# Side-chain replacements in a nanobody against a DUF6455 protein

The target is a DUF6455 domain-containing protein from Thalassobaculum.

Target sequence: MLGTRWVEEHSALFGRMAERKGVDWSKVTGPADAIAVRHAVHACLSCRDVAACRTALDAPADTPQDMEFCPNRELFERFTRTG

Starting nanobody, numbered sequentially along the chain: QVQLVESGGGPVEAGGSLRLSCAASGRFSYSAVDAWFRQAPGKEREFLSVLSLRDGRTSIADSVKGRFTMSRDPAKITVYLQMNGLKPEDTAVYYCAAGAIFIGGLITSEDFFDDWGQGTQVTVSS

Co-folded model of the target and the binder:
């Protein structure tokens, strides 16, 4: 809120990162999983590495990118199709 | 913080229609999606529908698809649940909820949503 644009940008980047990591939302099947995703969205809304996130996601999907900055790295791995 | 207030509930005869409204008010905060749930006596809250406030996309539960429709008034930050063909089984308290992101209706657990209204009673007589 600080600005509506802050929320819109971070929410869009959350969705793009999940897609890039191959997240399968159908694996979110119970209350604990839903709570974890909700917390991850809010962790992203508090994240200050927007420039790094945007740069990594603007690169082609087949180009290796360092994504260690992302606070949700482990959450996305938990819900990937192959995980 | 978002405060949500449902309205439009009440008694209705089977086969009838109601339109529920959910209005947001209070201090400014973000909200990217609104959803409707209901809770019948003795049952858990049941997901009904979700709408993206950004672009109007919706998803609706199979149990009410074809009878219930969710829509919005973007000028007033109000969402609606149009309920047609009501049955006694639709008797419940109906709640609106708000969350931070639209994930195509794939996450339908009540625990995904941040803020909730107090509910409005719908009672369908046979």
């Amino acid at each position: 809120m600080l600005g509506t644009r802050w929320v819109e940008e971070h929410s869009a980047l959350f969705g793009r990162m999940a897609e890039r990591k191959g997240v399968d939302w159908s694996k979110v099947t119970g209350p604990a999983d839903a709570i974890a995703v909700r917390h991850a969205v809010h962790a992203c809304l508090s994240c200050r590495d927007v420039a790094a996130c945007r740069t990594a996601l603007d690169a082609p999907a087949d180009t290796p990118q360092d994504m260690e900055f992302c606070p949700n790295r482990e959450l996305f791995e938990r819900f990937t199709r192959t995980g | 913080q978002v405060q949500l207030v449902e309205s439009g509930g009440g008694p209705v005869e089977a086969g009838g229609s109601l339109r529920l409204s959910c209005a947001a008010s209070g201090r400014f905060s973000y909200s990217a999606v609104d959803a409707w749930f209901r809770q019948a006596p003795g049952k858990e809250r049941e997901f009904l529908s979700v709408l993206s406030l950004r672009d109007g996309r919706t998803s609706i539960a199979d149990s009410v698809k074809g009878r219930f429709t969710m829509s919005r008034d973007p000028a007033k930050i109000t969402v609606y649940l149009q309920m047609n063909g009501l049955k006694p089984e639709d008797t419940a308290v109906y709640y609106c909820a708000a969350g931070a992101i639209f994930i195509g209706g794939l996450i339908t657990s009540e625990d995904f949503f941040d803020d909730w209204g107090q509910g409005t009673q719908v009672t369908v007589s046979s």

Every structure and outcome here comes from computational prediction, and none from a laboratory measurement.

## Step 1: I107S and F113G

This pair of CDR3 replacements underperforms the starting design in silico. Ile107 originally rests against the target's Val28 and Val37, while Phe113 only grazes target Arg38. The variant has no reliable pose. Serine probably covers the two valines poorly, though glycine could also loosen the loop.

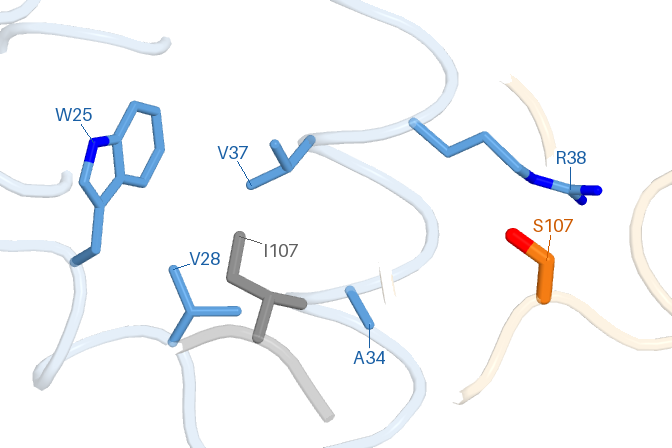
I107S overlaid on the earlier pose near target Trp25, Val28 and Val37, with the old side chain gray, the new one orange and target residues blue. The close-ups each come from a single predicted structure, whose polar contacts are dashed; only those that persist from model to model count as bonds in the text.

## Step 2: I107L and S109K

The variant scores below the starting design, which remains the incumbent. Leucine keeps position 107 hydrophobic but moves its branch point, and lysine brings a charge to where Ser109 brushes the target's Pro31 and Ala34. Either could disturb this nonpolar patch, and no convincing pose emerges to distinguish them.

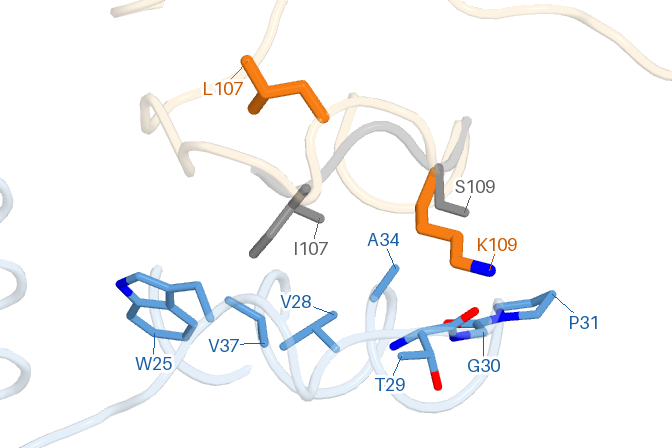
I107L and S109K overlaid on the earlier pose near target Val28, Pro31, Ala34 and Val37.

## Step 3: S29A and F112T

Together these replacements are predicted to be harmful. Ser29 in CDR1 has no consistent contact, whereas Phe112 in CDR3 lies against the target's helical Val37 and Arg38. The new pose is uncertain, but losing the aromatic ring is the likelier cause, since threonine covers much less surface.

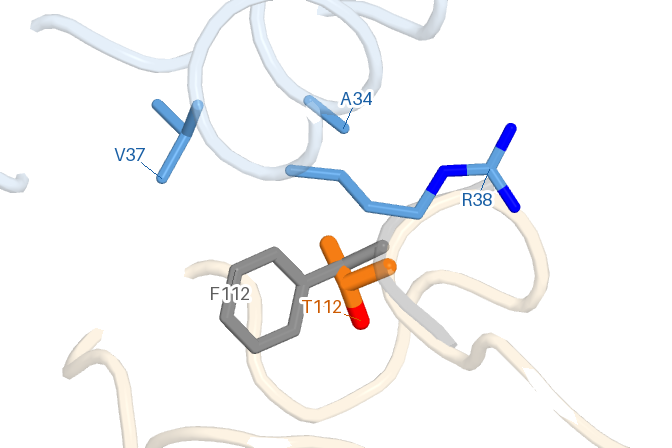
F112T beside target Ala34, Val37 and Arg38.

## Step 4: L106H and S109P

This variant is predicted to bind worse than the incumbent and cannot be placed with confidence. Histidine makes position 106 more polar where leucine leans on the target's Trp25. Proline restricts the backbone at 109, near target Pro31 and Ala34. Either change might unsettle CDR3.

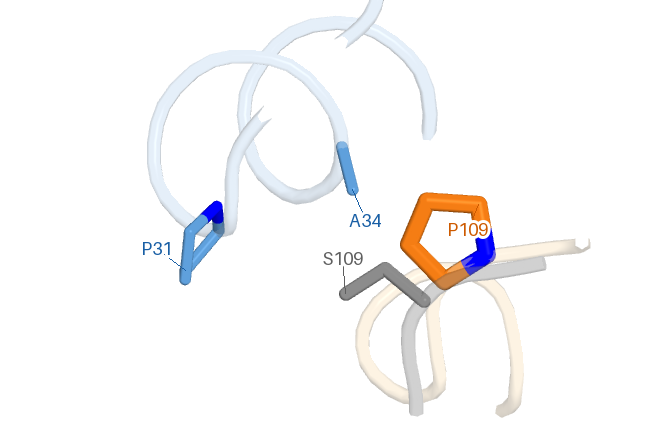
S109P overlaid on the earlier pose beside target Pro31 and Ala34.

## Step 5: A100L, I101F and S109F

The triple replacement outperforms the starting design in silico and becomes the incumbent. Leu100 settles against the target's Leu45, which alanine hardly reaches. Phe101 keeps isoleucine's contacts with target Ser11, Phe14 and Val41 and extends to His10, Cys44 and Leu45. Phe109 spreads over the target's Val28, Thr29, Gly30 and Ala34, where serine offered little.

Larger hydrophobic side chains plausibly bury surface that was left uncovered, although the gain cannot be assigned to any one of them.

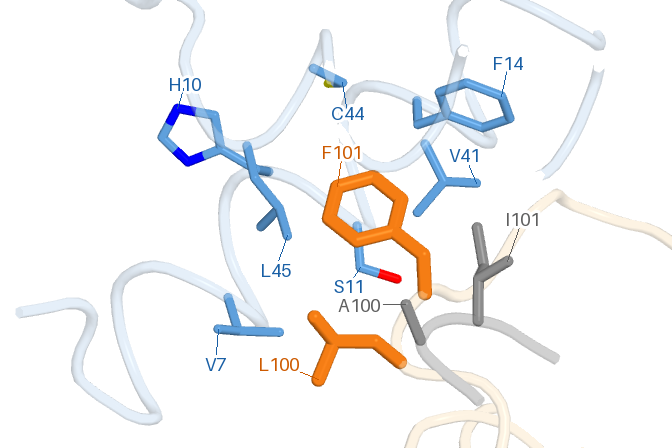
I101F and A100L among target His10, Ser11, Phe14, Val41, Cys44 and Leu45.

## Step 6: F101Y and G104A

These replacements are predicted to be harmless but bring no gain, so the incumbent stays. Tyr101 holds on to the target's Ser11, Phe14 and Val41 while giving up His10, Cys44 and Leu45. Ala104 loses glycine's faint touch on target Trp25. The contacts Tyr101 retains may be the ones that matter most.

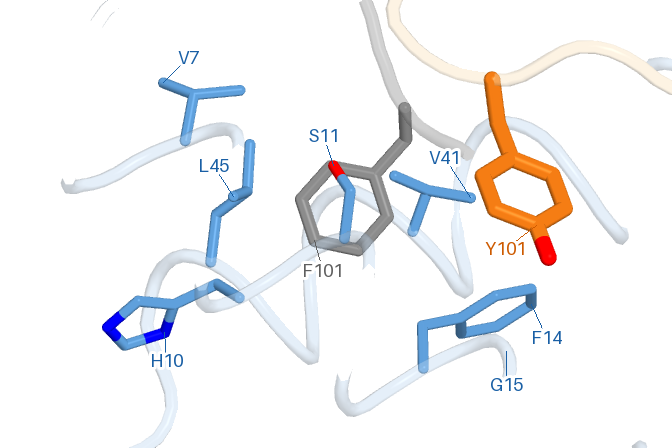
F101Y near target Ser11, Phe14, Val41 and Leu45.

## Step 7: R54L, L100K and F102P

This combination scores far below the incumbent, with no dependable pose. Lys100 puts a charge where leucine meets the target's Leu45. Pro102 lacks the amide hydrogen that may underlie Phe102's backbone hydrogen bond to target Ser11. Both are plausible causes, more so than losing the light contact of CDR2's Arg54 with target Glu8, Ser11 and Ala12.

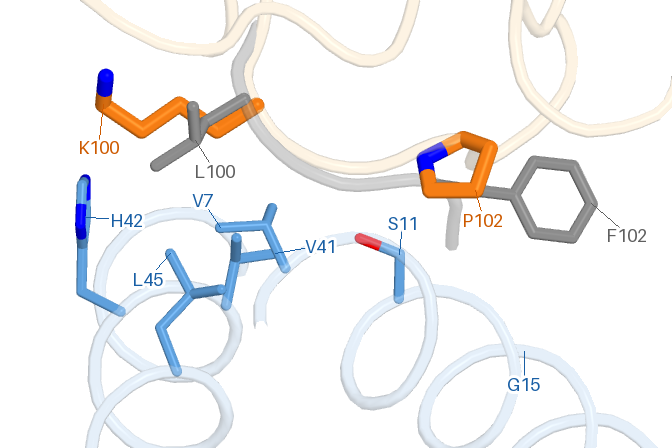
L100K and F102P near target Ser11, Val41 and Leu45.

## Step 8: R54D and D111N

The pair is expected to reduce affinity, and the modelled pose becomes unreliable. Asp54 reverses a charge near the target's Glu8, which could cause repulsion. Asp111 sits against target Pro31 and Ile35 and bonds to Arg38 through its backbone. Asparagine could keep that bond in principle, but would lose any attraction to the arginine's charge.

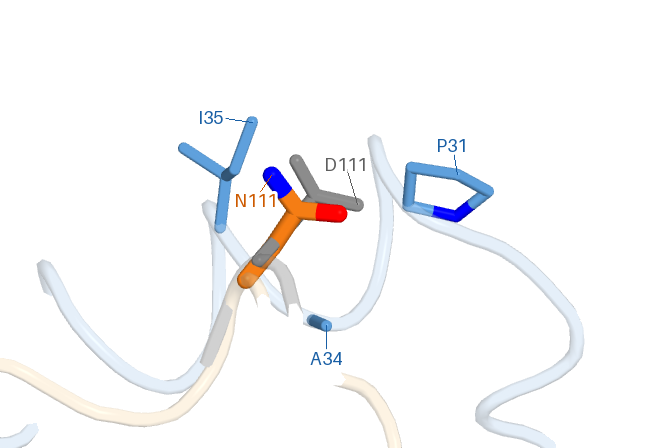
D111N beside target Pro31, Ala34 and Ile35.

## Step 9: D111F, F112W and F113W

These aromatic replacements underperform in silico. In the incumbent, this stretch follows the target's Pro31, Ile35, Val37 and Arg38, with backbone hydrogen bonds from positions 111 and 113 to Arg38. No trustworthy pose remains. The added bulk may keep the backbone from approaching the helix.

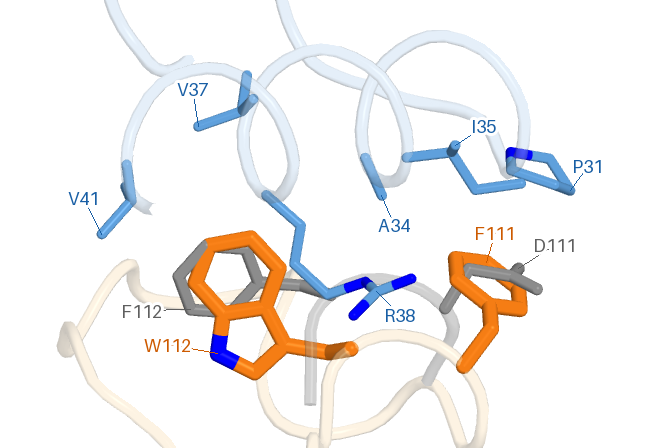
D111F and F112W along target Pro31, Ile35, Val37, Arg38 and Val41.

## Step 10: R27V and D114M

The variant is predicted to bind far worse. Arg27 in CDR1 merely skims the target's Met1, but Asp114 in CDR3 nestles against target Arg38 and His42 and hydrogen-bonds to the histidine. Methionine offers neither the charge nor a comparable acceptor, making it the main suspect, though the resulting pose is too uncertain to read.

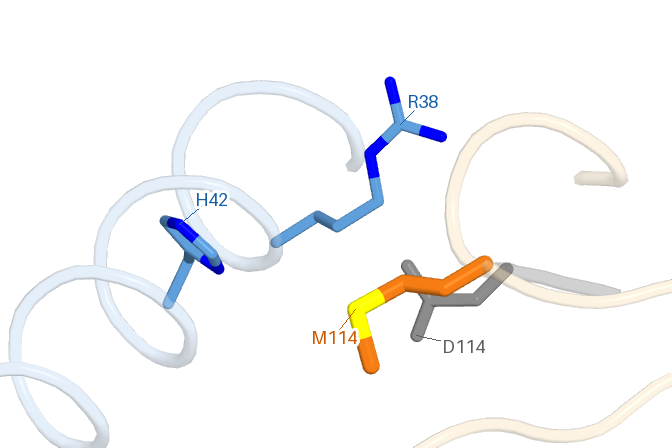
D114M beside target Arg38 and His42.

## Step 11: F101Y and D114F

This pair also scores far below the incumbent and yields no credible pose. Tyr101, in the site around the target's Phe14 and Val41, was tolerated in step 6, which points to Phe114. Its ring cannot reproduce aspartate's hydrogen bond to target His42 or complement Arg38 with a negative charge.

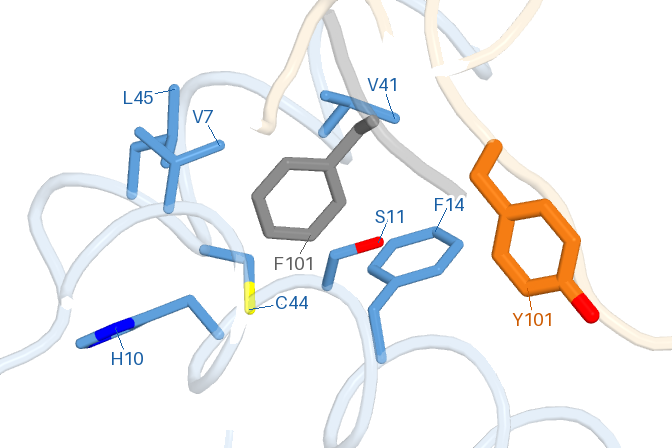
F101Y overlaid on the earlier pose near target His10, Phe14, Val41 and Leu45.

## Step 12: L100Y, G104R and F112Y

The result is about level with the incumbent in silico, and the replacements are not kept. Tyr100 trades leucine's contact with the target's Leu45 for glancing ones with Val7, Ser11, Val41 and His42. Arg104 finds no lasting partner. Tyr112 preserves the contacts with target Val37 and Arg38 and adds Ala34, while Phe109 slips off target Thr29. Gains and losses may cancel, or each may be minor.

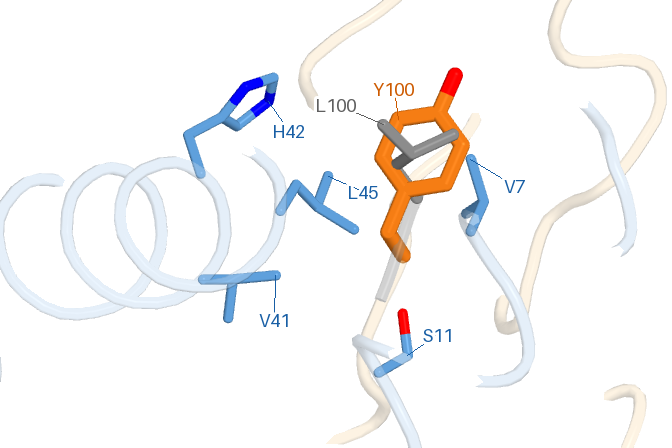
L100Y among target Val7, Ser11, Val41, His42 and Leu45.

## Step 13: G104L, G105F and D114H

The set is predicted to be harmful, leaving the pose unresolved. Both glycines lie at the edge of the target's Trp25, where large side chains could crowd the loop, although position 104 has already accepted alanine and arginine. His114 can form hydrogen bonds but lacks aspartate's negative charge beside target Arg38 and His42, a loss shared with the earlier replacements there.

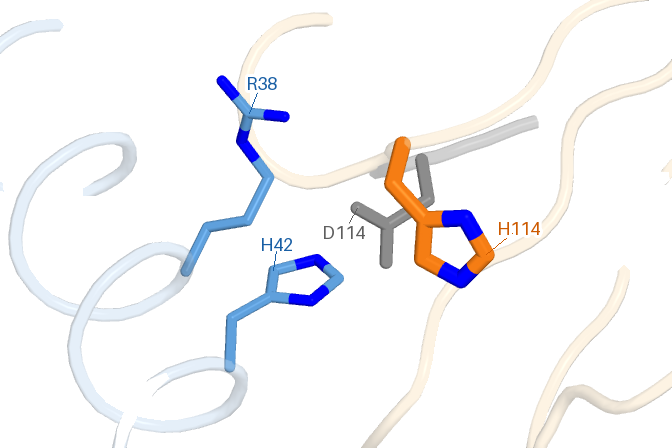
D114H beside target Arg38 and His42.

## Step 14: Y30E and L106V

This pair outperforms the incumbent in silico and is carried forward. In CDR1, Glu30 gives up tyrosine's contacts with the target's Val7 and Glu8 and only brushes Thr4. In CDR3, Leu106 had ceased to make a steady contact, whereas Val106 fits against target Trp25, Val28 and Val37. Phe112 also reaches target Val41. The compact valine seems to suit this hydrophobic patch, though it is not tested alone.

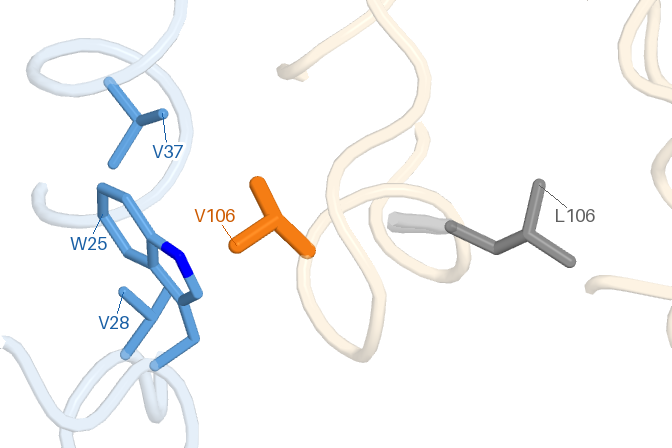
L106V beside target Trp25, Val28 and Val37, with the old binder overlaid on the new pose.

## Step 15: V106R, F109L and D111M

A large drop in affinity is expected from this combination, which has no well-defined pose. Arg106 brings a long, charged side chain to the target's Trp25, Val28 and Val37. Leu109 removes the ring covering target Val28 through Gly30, and Met111 replaces the aspartate against target Pro31 and Ile35. Disrupting these neighboring contacts together probably compounds the cost.

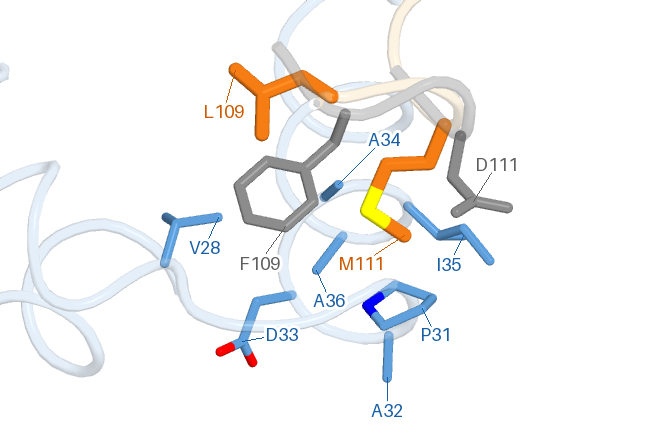
D111M and F109L overlaid on the earlier pose near target Val28, Pro31, Ala34 and Ile35.

## Step 16: A32Y and F113Y

The two tyrosines are predicted to be helpful, and the variant becomes the incumbent. Position 32 in CDR1 has no steady contact before or after, and position 113 keeps its backbone hydrogen bond to the target's Arg38. Elsewhere, the backbone of Phe28 gains a hydrogen bond to target Thr4, while Phe112 loses target Val41. The contacts do not clearly explain the improvement.

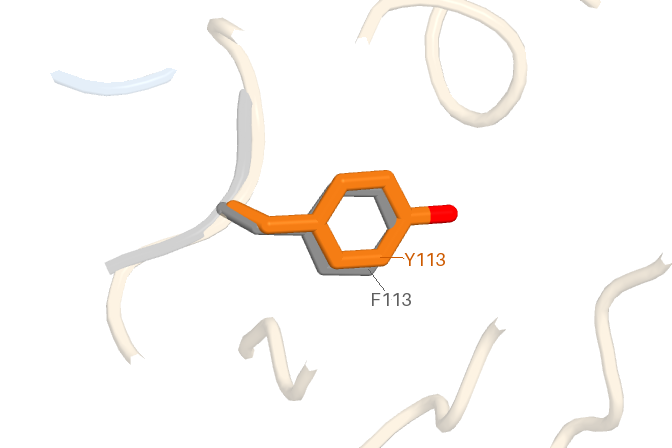
F113Y, with no target residue close enough to be drawn.

## Step 17: S31Y and F109V

This variant scores below the incumbent. Tyr31 loses serine's light contacts with the target's Val7, Glu8 and Ser11. Val109 retains target Thr29 and Ala34 but no longer covers Val28 or Gly30.

The pose also shifts. Phe102 picks up target Phe14 and Val41, and Ile107 meets target Trp25, but the binder's Phe28, Ser29 and Phe101 lose target Thr4, Val7 and Phe14, respectively. The new contacts apparently do not make up for the old.

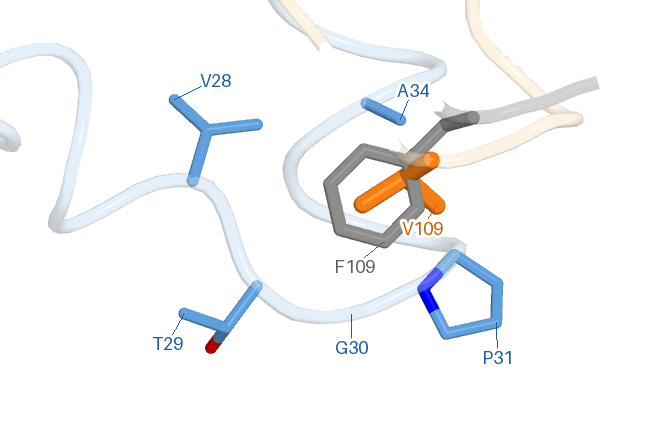
F109V beside target Val28, Thr29, Gly30 and Ala34.

## Step 18: E30Y and G104N

These replacements are expected to enhance affinity and are both kept. Restoring Tyr30 removes a negative charge close to the target's Glu8, although the ring only grazes target Thr4. Asn104 lightly touches target Trp25.

Tyr32 now hydrogen-bonds to target Thr4 and rests against Thr4 and Val7. Meanwhile, Phe28 and Tyr113 lose their backbone bonds to the target, and Ser29 leaves target Val7. Relieved repulsion and a better-seated CDR1 may explain the gain, and suggest that step 14 improved despite its glutamate.

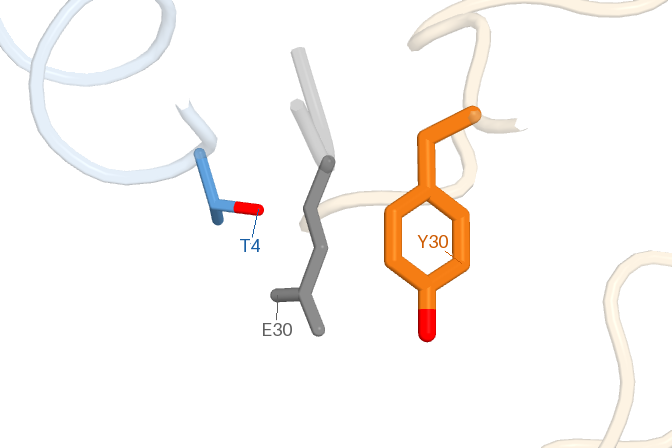
E30Y beside target Thr4, with the old binder overlaid on the new pose.

## Step 19: R54K and I103L

The conservative pair underperforms the incumbent in silico. Lys54 keeps the charge but loses arginine's contact with the target's Glu8. Leu103 stays on target Phe14 but lets go of Trp25. Tyr32 also parts from target Thr4, and Phe101 from target Cys44. Side-chain shape appears to matter here, though the two effects cannot be separated.

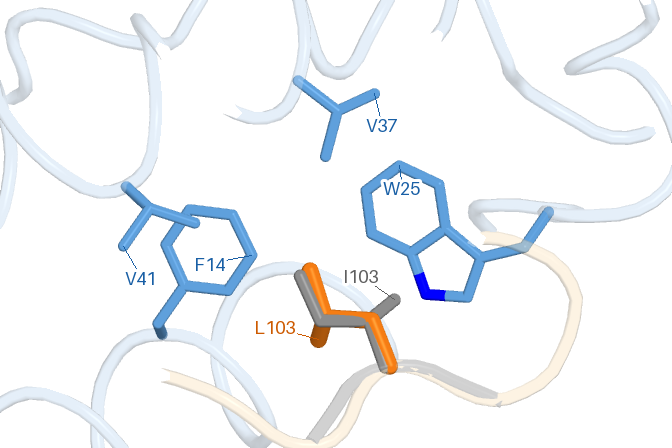
I103L among target Phe14, Trp25, Val37 and Val41.

## The resulting design

The best design is the incumbent from step 18, which scores far above the start and has a confidently predicted interface. It carries A32Y, A100L, I101F, G104N, L106V, S109F and F113Y.

Final sequence: QVQLVESGGGPVEAGGSLRLSCAASGRFSYSYVDAWFRQAPGKEREFLSVLSLRDGRTSIADSVKGRFTMSRDPAKITVYLQMNGLKPEDTAVYYCAAGLFFINGVITFEDFYDDWGQGTQVTVSS

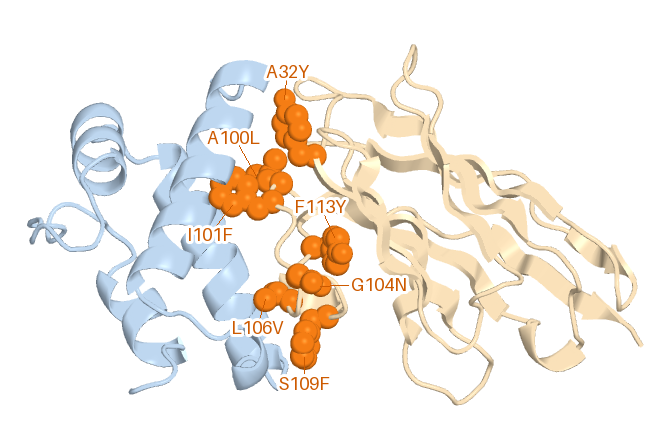
The whole final complex, with the target pale blue, the binder pale orange and side chains that differ from the start as orange spheres.

## What the target wants from a binder

The predictions favor a largely hydrophobic CDR3. Phe101 fills the site around the target's Phe14 and Val41, with Leu100 alongside on Leu45, and tyrosine appears tolerable at either binder position. Compact, branched Ile103 and Val106 share target Trp25. Phe109 covers the target's Val28 to Gly30 loop, and phenylalanine or tyrosine at 112 suits target Val37 and Arg38.

Among polar residues, the predictions favor Asp114 against target His42 and Asp111 against target Pro31 and Ile35. Every variant replacing either scores lower, though always with other changes present. Outside CDR3, the best model has Phe28 on target Met1 and Leu2, Tyr32 on Thr4 and Val7, and Arg54 on Glu8. Binder position 104 is comparatively permissive.

With the caveat that no replacement is tested alone, the predictions argue against acidic residues near target Glu8, charged or polar ones at binder positions 100, 106 and 107, and proline at 102 or 109. They also disfavor shrinking the rings at 109 and 112 or adding bulk across 111 to 113 at once.